Scientist: The site on this peptidyl-tRNA hydrolase from Gamasina mixes greasy helical surfaces with charged side chains and loops. How does a 65-residue minibinder cover the oily parts without stranding polar groups away from water?

The target sequence is: MEVLRDASFWTGVSVGVGSCAALGLLCAFRPRIGNFLPLRWFSSTAVRFADRMLGRDTKMVFVVRTDCKMQKGKIAAQCCHAAVMAYKRSVEEESPFLKPWEMSGQPKIVCRVDSGEEMESVGSKARDLGLIVAVVRDAGRTQVVPGTRTVLGIGPGPIELINQCTSQLKLL

The starting binder is: QSLALGVKFSDNTVRHYYWYIRFHIKEVEEARQTAIEVLMILFPGVSEEEIVAKVNKVVGEEEAQ

Predicted starting complex, target first:
Amino acid sequence: MEVLRDASFWTGVSVGVGSCAALGLLCAFRPRIGNFLPLRWFSSTAVRFADRMLGRDTKMVFVVRTDCKMQKGKIAAQCCHAAVMAYKRSVEEESPFLKPWEMSGQPKIVCRVDSGEEMESVGSKARDLGLIVAVVRDAGRTQVVPGTRTVLGIGPGPIELINQCTSQLKLL
Amino acid sequence: QSLALGVKFSDNTVRHYYWYIRFHIKEVEEARQTAIEVLMILFPGVSEEEIVAKVNKVVGEEEAQ
Repeated sequence: MEVLRDASFWTGVSVGVGSCAALGLLCAFRPRIGNFLPLRWFSSTAVRFADRMLGRDTKMVFVVRTDCKMQKGKIAAQCCHAAVMAYKRSVEEESPFLKPWEMSGQPKIVCRVDSGEEMESVGSKARDLGLIVAVVRDAGRTQVVPGTRTVLGIGPGPIELINQCTSQLKLL
Repeated sequence: QSLALGVKFSDNTVRHYYWYIRFHIKEVEEARQTAIEVLMILFPGVSEEEIVAKVNKVVGEEEAQ
């Protein structure tokens, strides 16, 4: 059995380190009945990560197989399908990167690969990084195998993680 | 109440944060401690004990693989 880390680890929070740190400090010091916490100094590393996770440095990436020779209207429809699937997975998995992505205008990038093998490699790497991966399968026409994987939707998630698996790809 | 508006404190959310941190921090124990601190910042209404328990659960899942 391969590593079955759910592709549910994503971040993209780099906006407002100062704002988040101040709010986090105030919230962390907030008195509570029976569990009063003193003012706590968090490591600069933790503050940086918290800021990244609250920020808006997130995106969704689509990986389109050009060897399937889909016409542009079909490509567009398949990418829309991938976006809906990735969104639904993000809601189901309670992804903390969904809201920052929504608040930043849902940035989307479309990339291409030349083969199913390359697409599977990108998808596998994205899953290993804990990213949400949605696979669009097409019913196909008579010359295309039914269930052919045509598009991946990756994310929404932190730009840094998404770039690890997609930055080598050309834009569509 | 959380600083990450609209984000629930849950096993899945903790898993998402841990693996993002783990991508950047090679040492498991450093990643564990950083994740605990991050979650305390983001979810100040959740006790440290509950945060530690969920982070340890996720780390245990990683180690069991």

Colleague: We can compare mutants, each built on the best design so far, the current lead. Every structure and outcome here is computed, with no laboratory measurement behind it.

Scientist: What does Leu42Phe do in the binder's second helix?

Colleague: Leu42 rests against the target's Ala50, Met53 and Leu54. The mutant ranks about level with the start, which remains the lead. Phenylalanine reaches the same residues, so the patch seems to accept a ring, though the binder shifts its position.

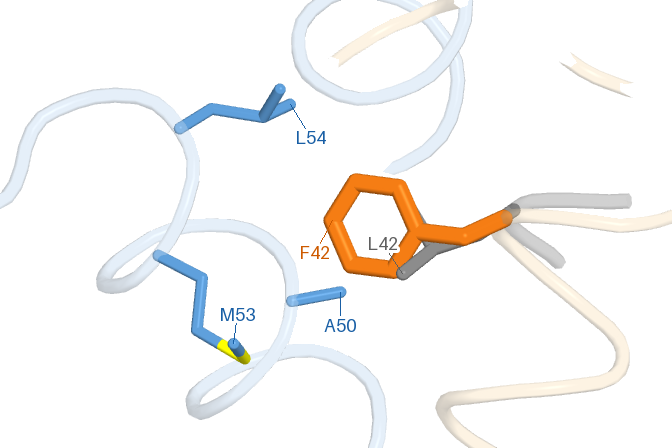
Leu42Phe beside target Ala50, Met53 and Leu54, with the old side chain gray, the new one orange and target residues blue. In every panel, a dashed line is a polar contact in that particular model; some don't hold up in repeat predictions, and the text doesn't count them.

Scientist: And Tyr18Glu, in the first helix?

Colleague: Tyr18 has no consistent contact with the target. The mutant ranks far lower, and the model cannot place it confidently. Interface contacts don't explain this; perhaps the ring supports the binder's own fold.

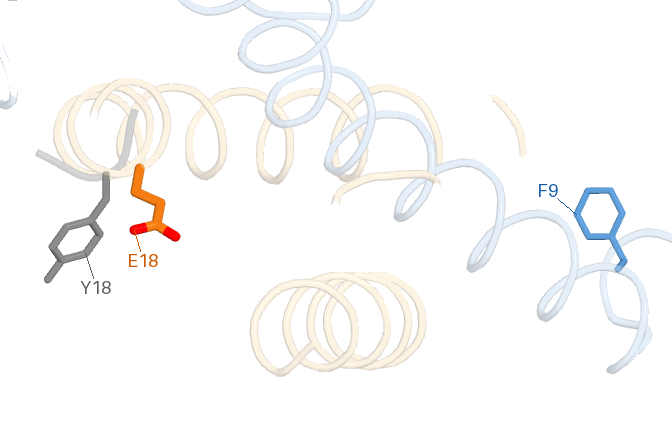
Tyr18Glu, shown with target Phe9.

Scientist: What about Ser47Ile together with Gln65Arg?

Colleague: Ser47, in a binder loop, only grazes target Asn35, and Gln65 at the chain's end has no steady partner. This mutant is expected to be a stronger binder and becomes the current lead, carrying both swaps forward. Neither new side chain engages the target more than the old. Elsewhere, binder Leu3, Tyr17 and Trp19 gain contact with target Phe9, Phe97 and Gly130 respectively, while binder Glu48 loses its salt bridge to target Arg40. The benefit may be indirect, and neither swap can take the credit alone.

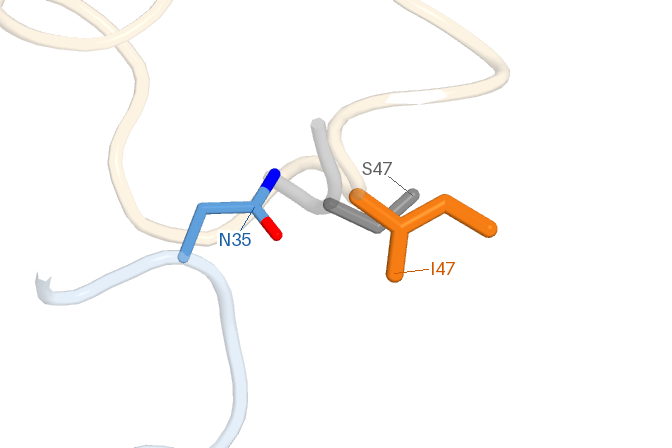
Ser47Ile, shown with target Asn35.

Scientist: How does Leu42Ile fare?

Colleague: Leu42 still lies on target Ala50, Met53 and Leu54. The ranking is essentially unchanged, so the lead keeps leucine. Isoleucine covers the same patch, as one might expect of an equally large, equally oily side chain.

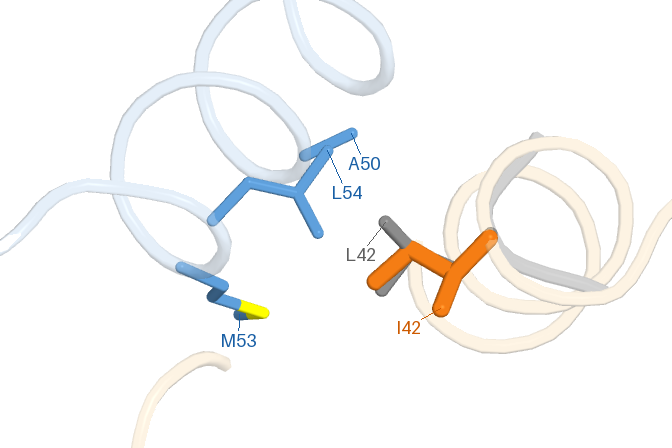
Leu42Ile against target Ala50, Met53 and Leu54.

Scientist: Back in the first helix, what happens with Phe23Leu?

Colleague: Phe23 leans on target Leu161 and Gln164. The mutant ties with the current lead and isn't kept. Leucine holds on to Leu161 and trades Gln164 for target Leu129, suggesting that a nonpolar side chain serves here without being aromatic.

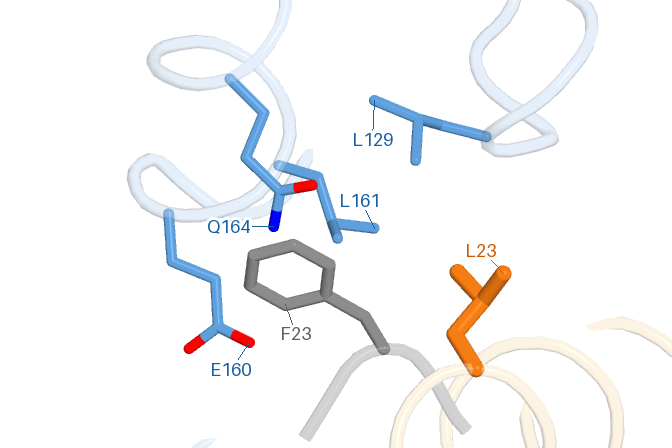
Phe23Leu among target Leu129, Glu160, Leu161 and Gln164.

Scientist: And Phe23Arg?

Colleague: That replaces the same ring on target Leu161 and Gln164, and it is expected to be a weaker binder. Arginine touches target Leu129 and Leu161, just as leucine does. The difference is probably its charge, which is costly to shield from water beside leucines and finds no salt bridge with the nearby acids.

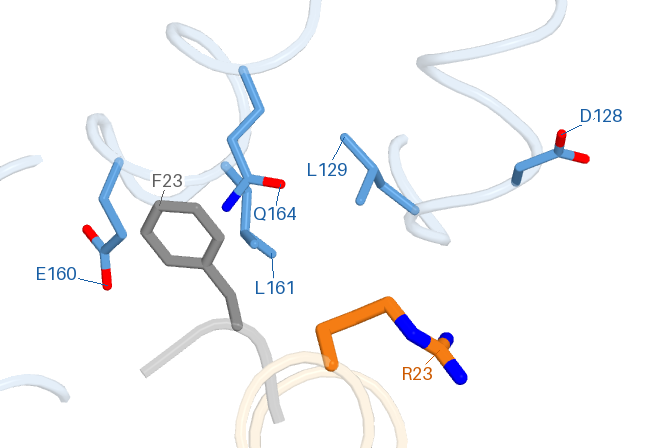
Phe23Arg among target Asp128, Leu129, Glu160, Leu161 and Gln164.

Scientist: What does Val46Ala do in the loop after the second helix?

Colleague: Val46 hydrogen-bonds through its backbone to target Asn35. The mutant ranks lower. Alanine keeps that bond, so the direct contact offers no explanation. The smaller side chain may support the loop less well.

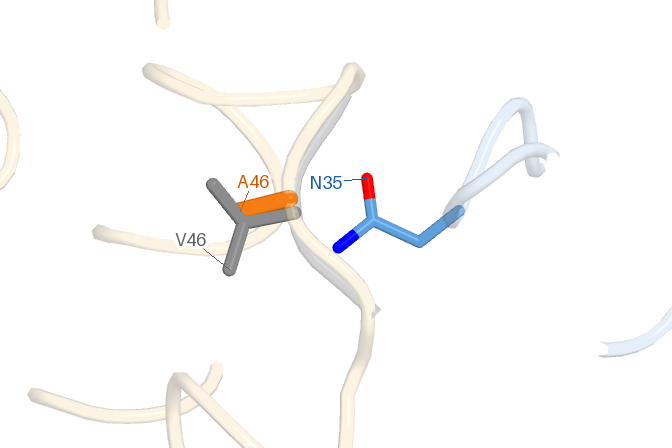
Val46Ala beside target Asn35.

Scientist: How about Ala4Pro, near the binder's N-terminus?

Colleague: Ala4 just brushes target Leu54. Here the prediction is for a weaker binder. Proline makes no lasting contact, and neighboring Leu3 leaves target Phe9. Proline restricts the backbone and lacks an amide hydrogen, which might not suit this stretch.

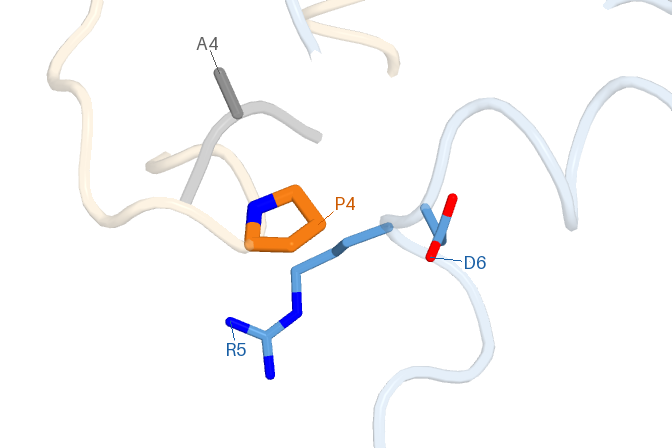
Ala4Pro with target Arg5 and Asp6, the old binder laid onto the new pose.

Scientist: Suppose Ser10Thr is combined with Glu37Arg.

Colleague: Ser10, in a binder loop, hydrogen-bonds to target Glu94. Glu37, in the second helix, lies against target Phe42 and Ala46 and hydrogen-bonds to target Ser43, including its backbone. The pair ranks far lower. Thr10 preserves its bond, whereas Arg37 retains only a faint touch on Ala46. That casts suspicion on the charge reversal, although this mutant can't separate the swaps.

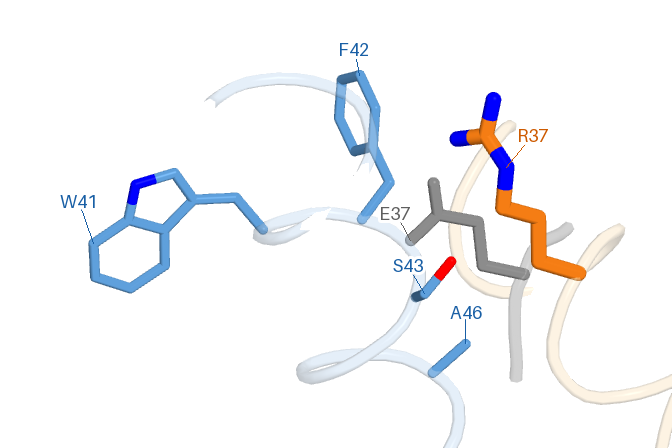
Glu37Arg near target Trp41, Phe42, Ser43 and Ala46.

Scientist: What about Trp19Val with Ile47Ser?

Colleague: Trp19, in the first helix, covers target Leu129 and Gly130, while Ile47 skims target Asn35. The mutant is expected to be a much weaker binder, and no reliable pose emerges. The starting design manages with Ser47, so losing tryptophan's broad ring is the likelier cause, but that swap isn't tested alone.

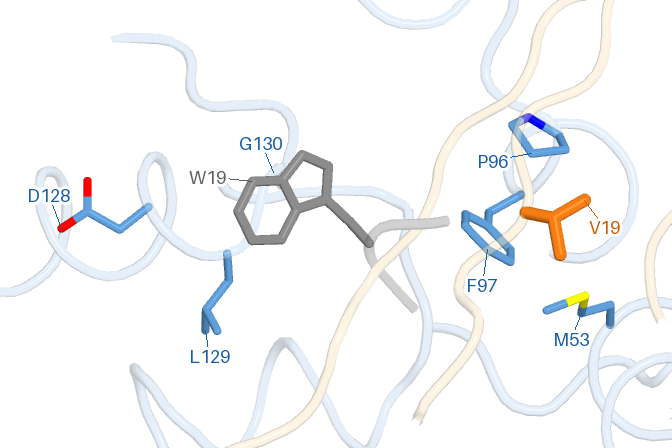
Trp19Val with target Met53, Pro96, Phe97, Asp128, Leu129 and Gly130, the mutant laid onto the earlier design's pose.

Scientist: And Thr13Phe, early in that helix?

Colleague: Thr13 hydrogen-bonds to the backbone of target Glu94 and nestles against target Pro96. The ranking drops a long way. Phenylalanine touches Pro96 and reaches target Met53, but it has no hydroxyl for the bond, and binder Tyr20 loses Met53. The ring probably removes a polar anchor and crowds its neighbors.

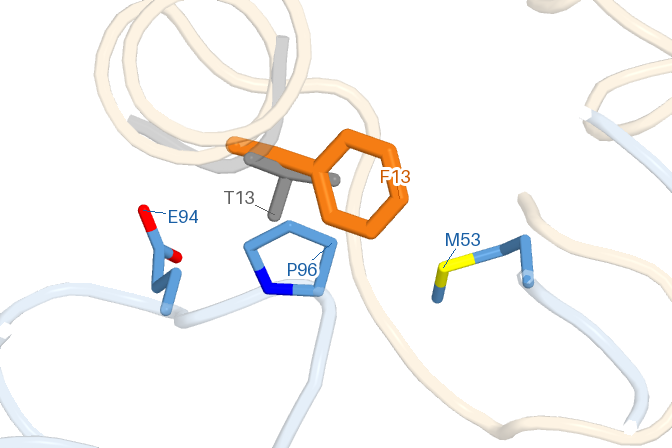
Thr13Phe among target Met53, Glu94 and Pro96.

Scientist: What comes of Tyr20Asn?

Colleague: Tyr20 sits in the first helix among target Phe49, Arg52, Met53, Phe97, Pro158 and Leu161, and hydrogen-bonds to target Glu160. A far weaker binder is expected. Asparagine reaches only Met53. Being short and polar, it presumably leaves this largely hydrophobic pocket unfilled.

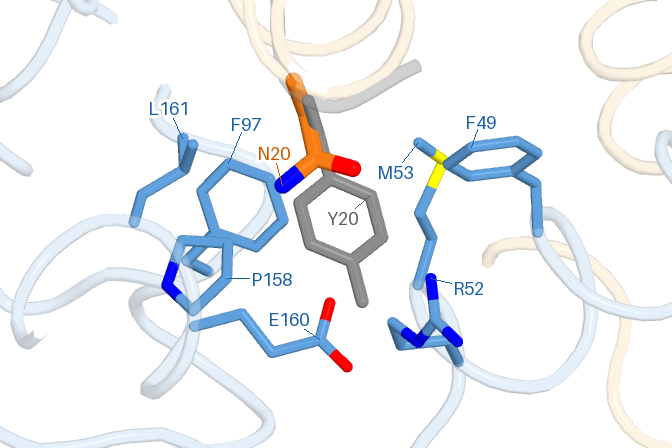
Tyr20Asn among target Phe49, Arg52, Met53, Phe97, Pro158, Glu160 and Leu161.

Scientist: One helical turn away, what about Tyr17Leu?

Colleague: Tyr17 contacts target Met53, Pro96 and Phe97. The mutant ranks higher and becomes the current lead. Leucine keeps Met53 and Pro96 but gives up Phe97, while binder Leu5 gains target Met53 and binder Val7 gains target Glu94. A compact nonpolar side chain may let the N-terminal segment settle closer.

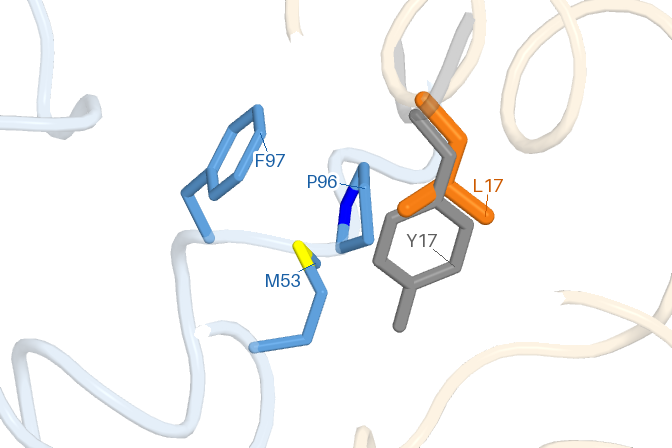
Tyr17Leu beside target Met53, Pro96 and Phe97.

Scientist: With Leu17 in place, what does Leu42Phe do?

Colleague: Leu42 again starts on target Ala50, Met53 and Leu54. This time the mutant is expected to be a stronger binder, and it takes over as the current lead. The ring meets the same residues, while binder Leu17 loses target Pro96 and binder Ile41 loses target Val47, so the contacts don't account for the gain. Positions 17 and 42 both touch Met53, and shrinking one might make room for enlarging the other. However, the swaps at 47 and 65 also distinguish this background from the start.

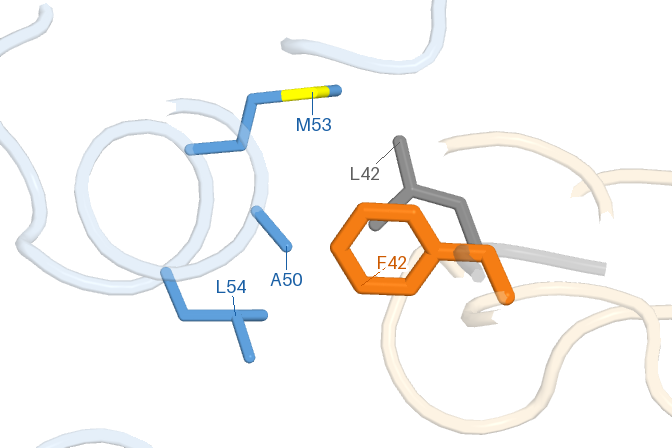
Leu42Phe against target Ala50, Met53 and Leu54.

Scientist: How does Pro44Gln fare in the following loop?

Colleague: Pro44 makes a backbone hydrogen bond to target Arg30. The mutant ranks about the same, so proline stays. Glutamine instead bonds backbone to backbone with target Asn35 and touches target Phe36. The loop appears to exchange one workable arrangement for another.

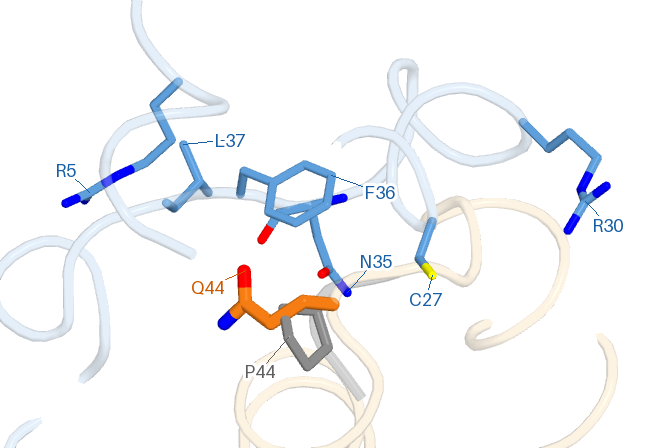
Pro44Gln with target Arg5, Cys27, Arg30, Asn35, Phe36 and Leu37.

Scientist: And Val46Phe?

Colleague: Val46 has its backbone bond to target Asn35. There is no real change in rank, and the lead stands. Phenylalanine has no stable target contact. Since alanine keeps the bond and ranks lower in an earlier lead, side-chain bulk may matter more here than that bond does.

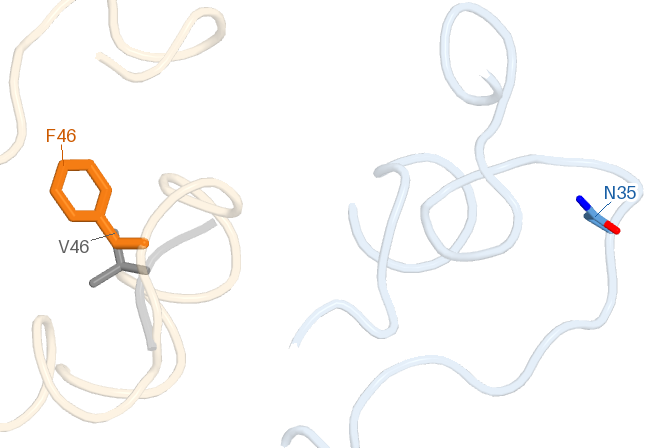
Val46Phe beside target Asn35.

Scientist: What if Leu3Asp and Tyr20Gln come together?

Colleague: Leu3's backbone hydrogen-bonds to target Lys99, and Tyr20 now contacts target Phe49, Met53, Phe97, Pro158 and Leu161. This mutant ranks much lower. Asp3 keeps the backbone bond, but Gln20 loses Phe49 and Met53. That echoes the asparagine result, though the new charge at position 3 could also contribute.

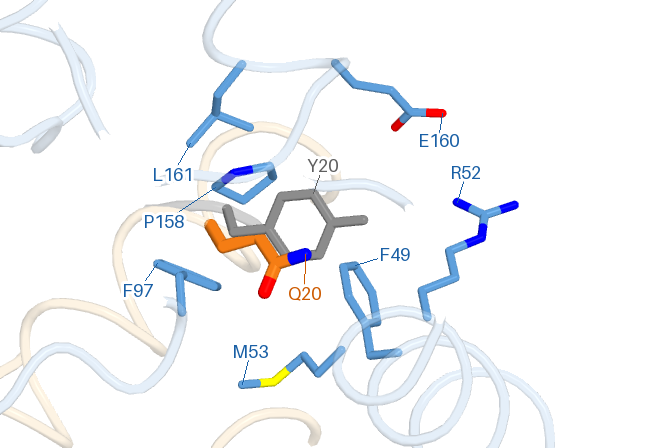
Tyr20Gln among target Phe49, Arg52, Met53, Phe97, Pro158, Glu160 and Leu161.

Scientist: What does Glu37Lys do on its own?

Colleague: Glu37 still bonds to target Ser43 and lies along target Phe42 and Ala46. The mutant is expected to be a far weaker binder. Lysine merely grazes target Trp41, and the binder shifts. Like arginine, it cannot replace a carboxylate as a hydrogen-bond acceptor, and nearby target Arg40 may repel it.

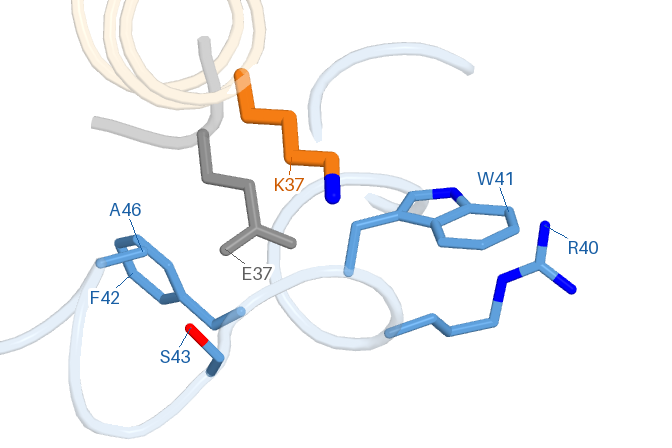
Glu37Lys near target Arg40, Trp41, Phe42, Ser43 and Ala46.

Scientist: And Ser10Ala paired with Ile41Arg?

Colleague: Ser10 bonds to target Glu94, and Ile41, in the second helix, presses on target Phe42 and Ala50. The mutant falls far lower in rank. Both new side chains make only glancing contact with those partners, and binder Lys8 loses a salt bridge to Glu94. Removing the hydroxyl and putting a charge on an oily patch could each be responsible.

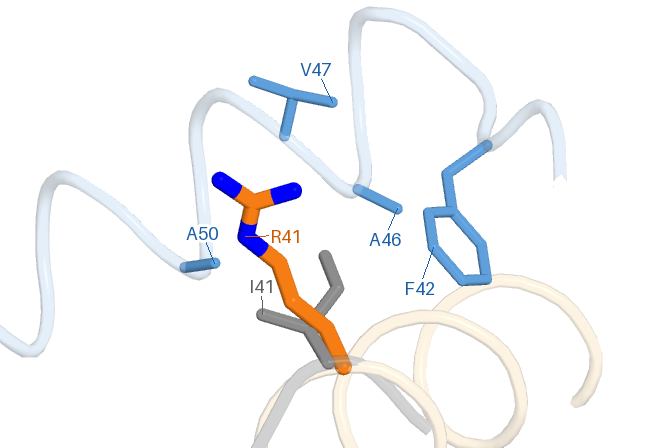
Ile41Arg among target Phe42, Ala46, Val47 and Ala50.

Scientist: So which design is best overall?

Colleague: The one carrying Tyr17Leu, Leu42Phe, Ser47Ile and Gln65Arg. It ranks far higher than the start and has a confidently predicted interface, although whether it really binds is unknown.

Its sequence is: QSLALGVKFSDNTVRHLYWYIRFHIKEVEEARQTAIEVLMIFFPGVIEEEIVAKVNKVVGEEEAR

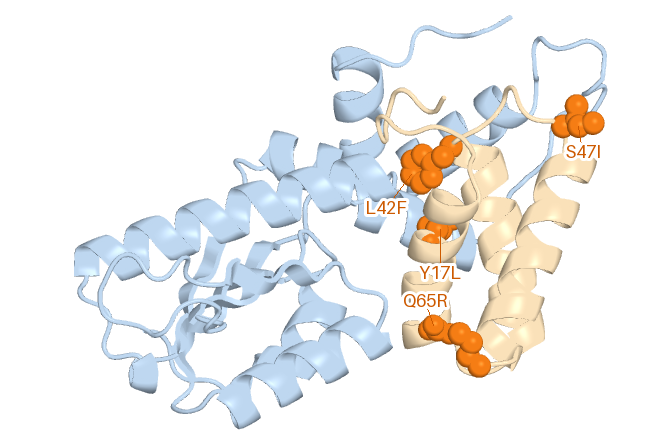
The whole final complex, with the target pale blue, the binder pale orange and side chains that differ from the start as orange spheres.

Scientist: What does this target want from a binder?

Colleague: The predictions favor a hydrophobic center with polar anchors around it. Binder position 20 suits a large aromatic such as tyrosine, in the pocket lined by target Phe49, Met53, Phe97, Pro158 and Leu161. Around target Met53, they favor leucine at binder position 17 and, in that setting, phenylalanine at 42. Binder position 23 takes phenylalanine or leucine. Binder Trp19 and Ile41 look worth keeping, though the evidence comes from paired swaps.

For the anchors, they favor binder Glu37 accepting hydrogen bonds from target Ser43, and the small hydroxyl-bearing binder Thr13, probably with Ser10, facing target Glu94. The binder's loop tolerates glutamine at 44 or phenylalanine at 46, and Ile47 and Arg65 are supported only as a pair.

On the binder, the predictions argue against positive charge at 23 or 37, a small polar residue at 20, a bulky ring at 13, proline at 4, alanine at 46 and glutamate at 18. Tyr18 is a reminder that a residue with no steady target contact can still matter.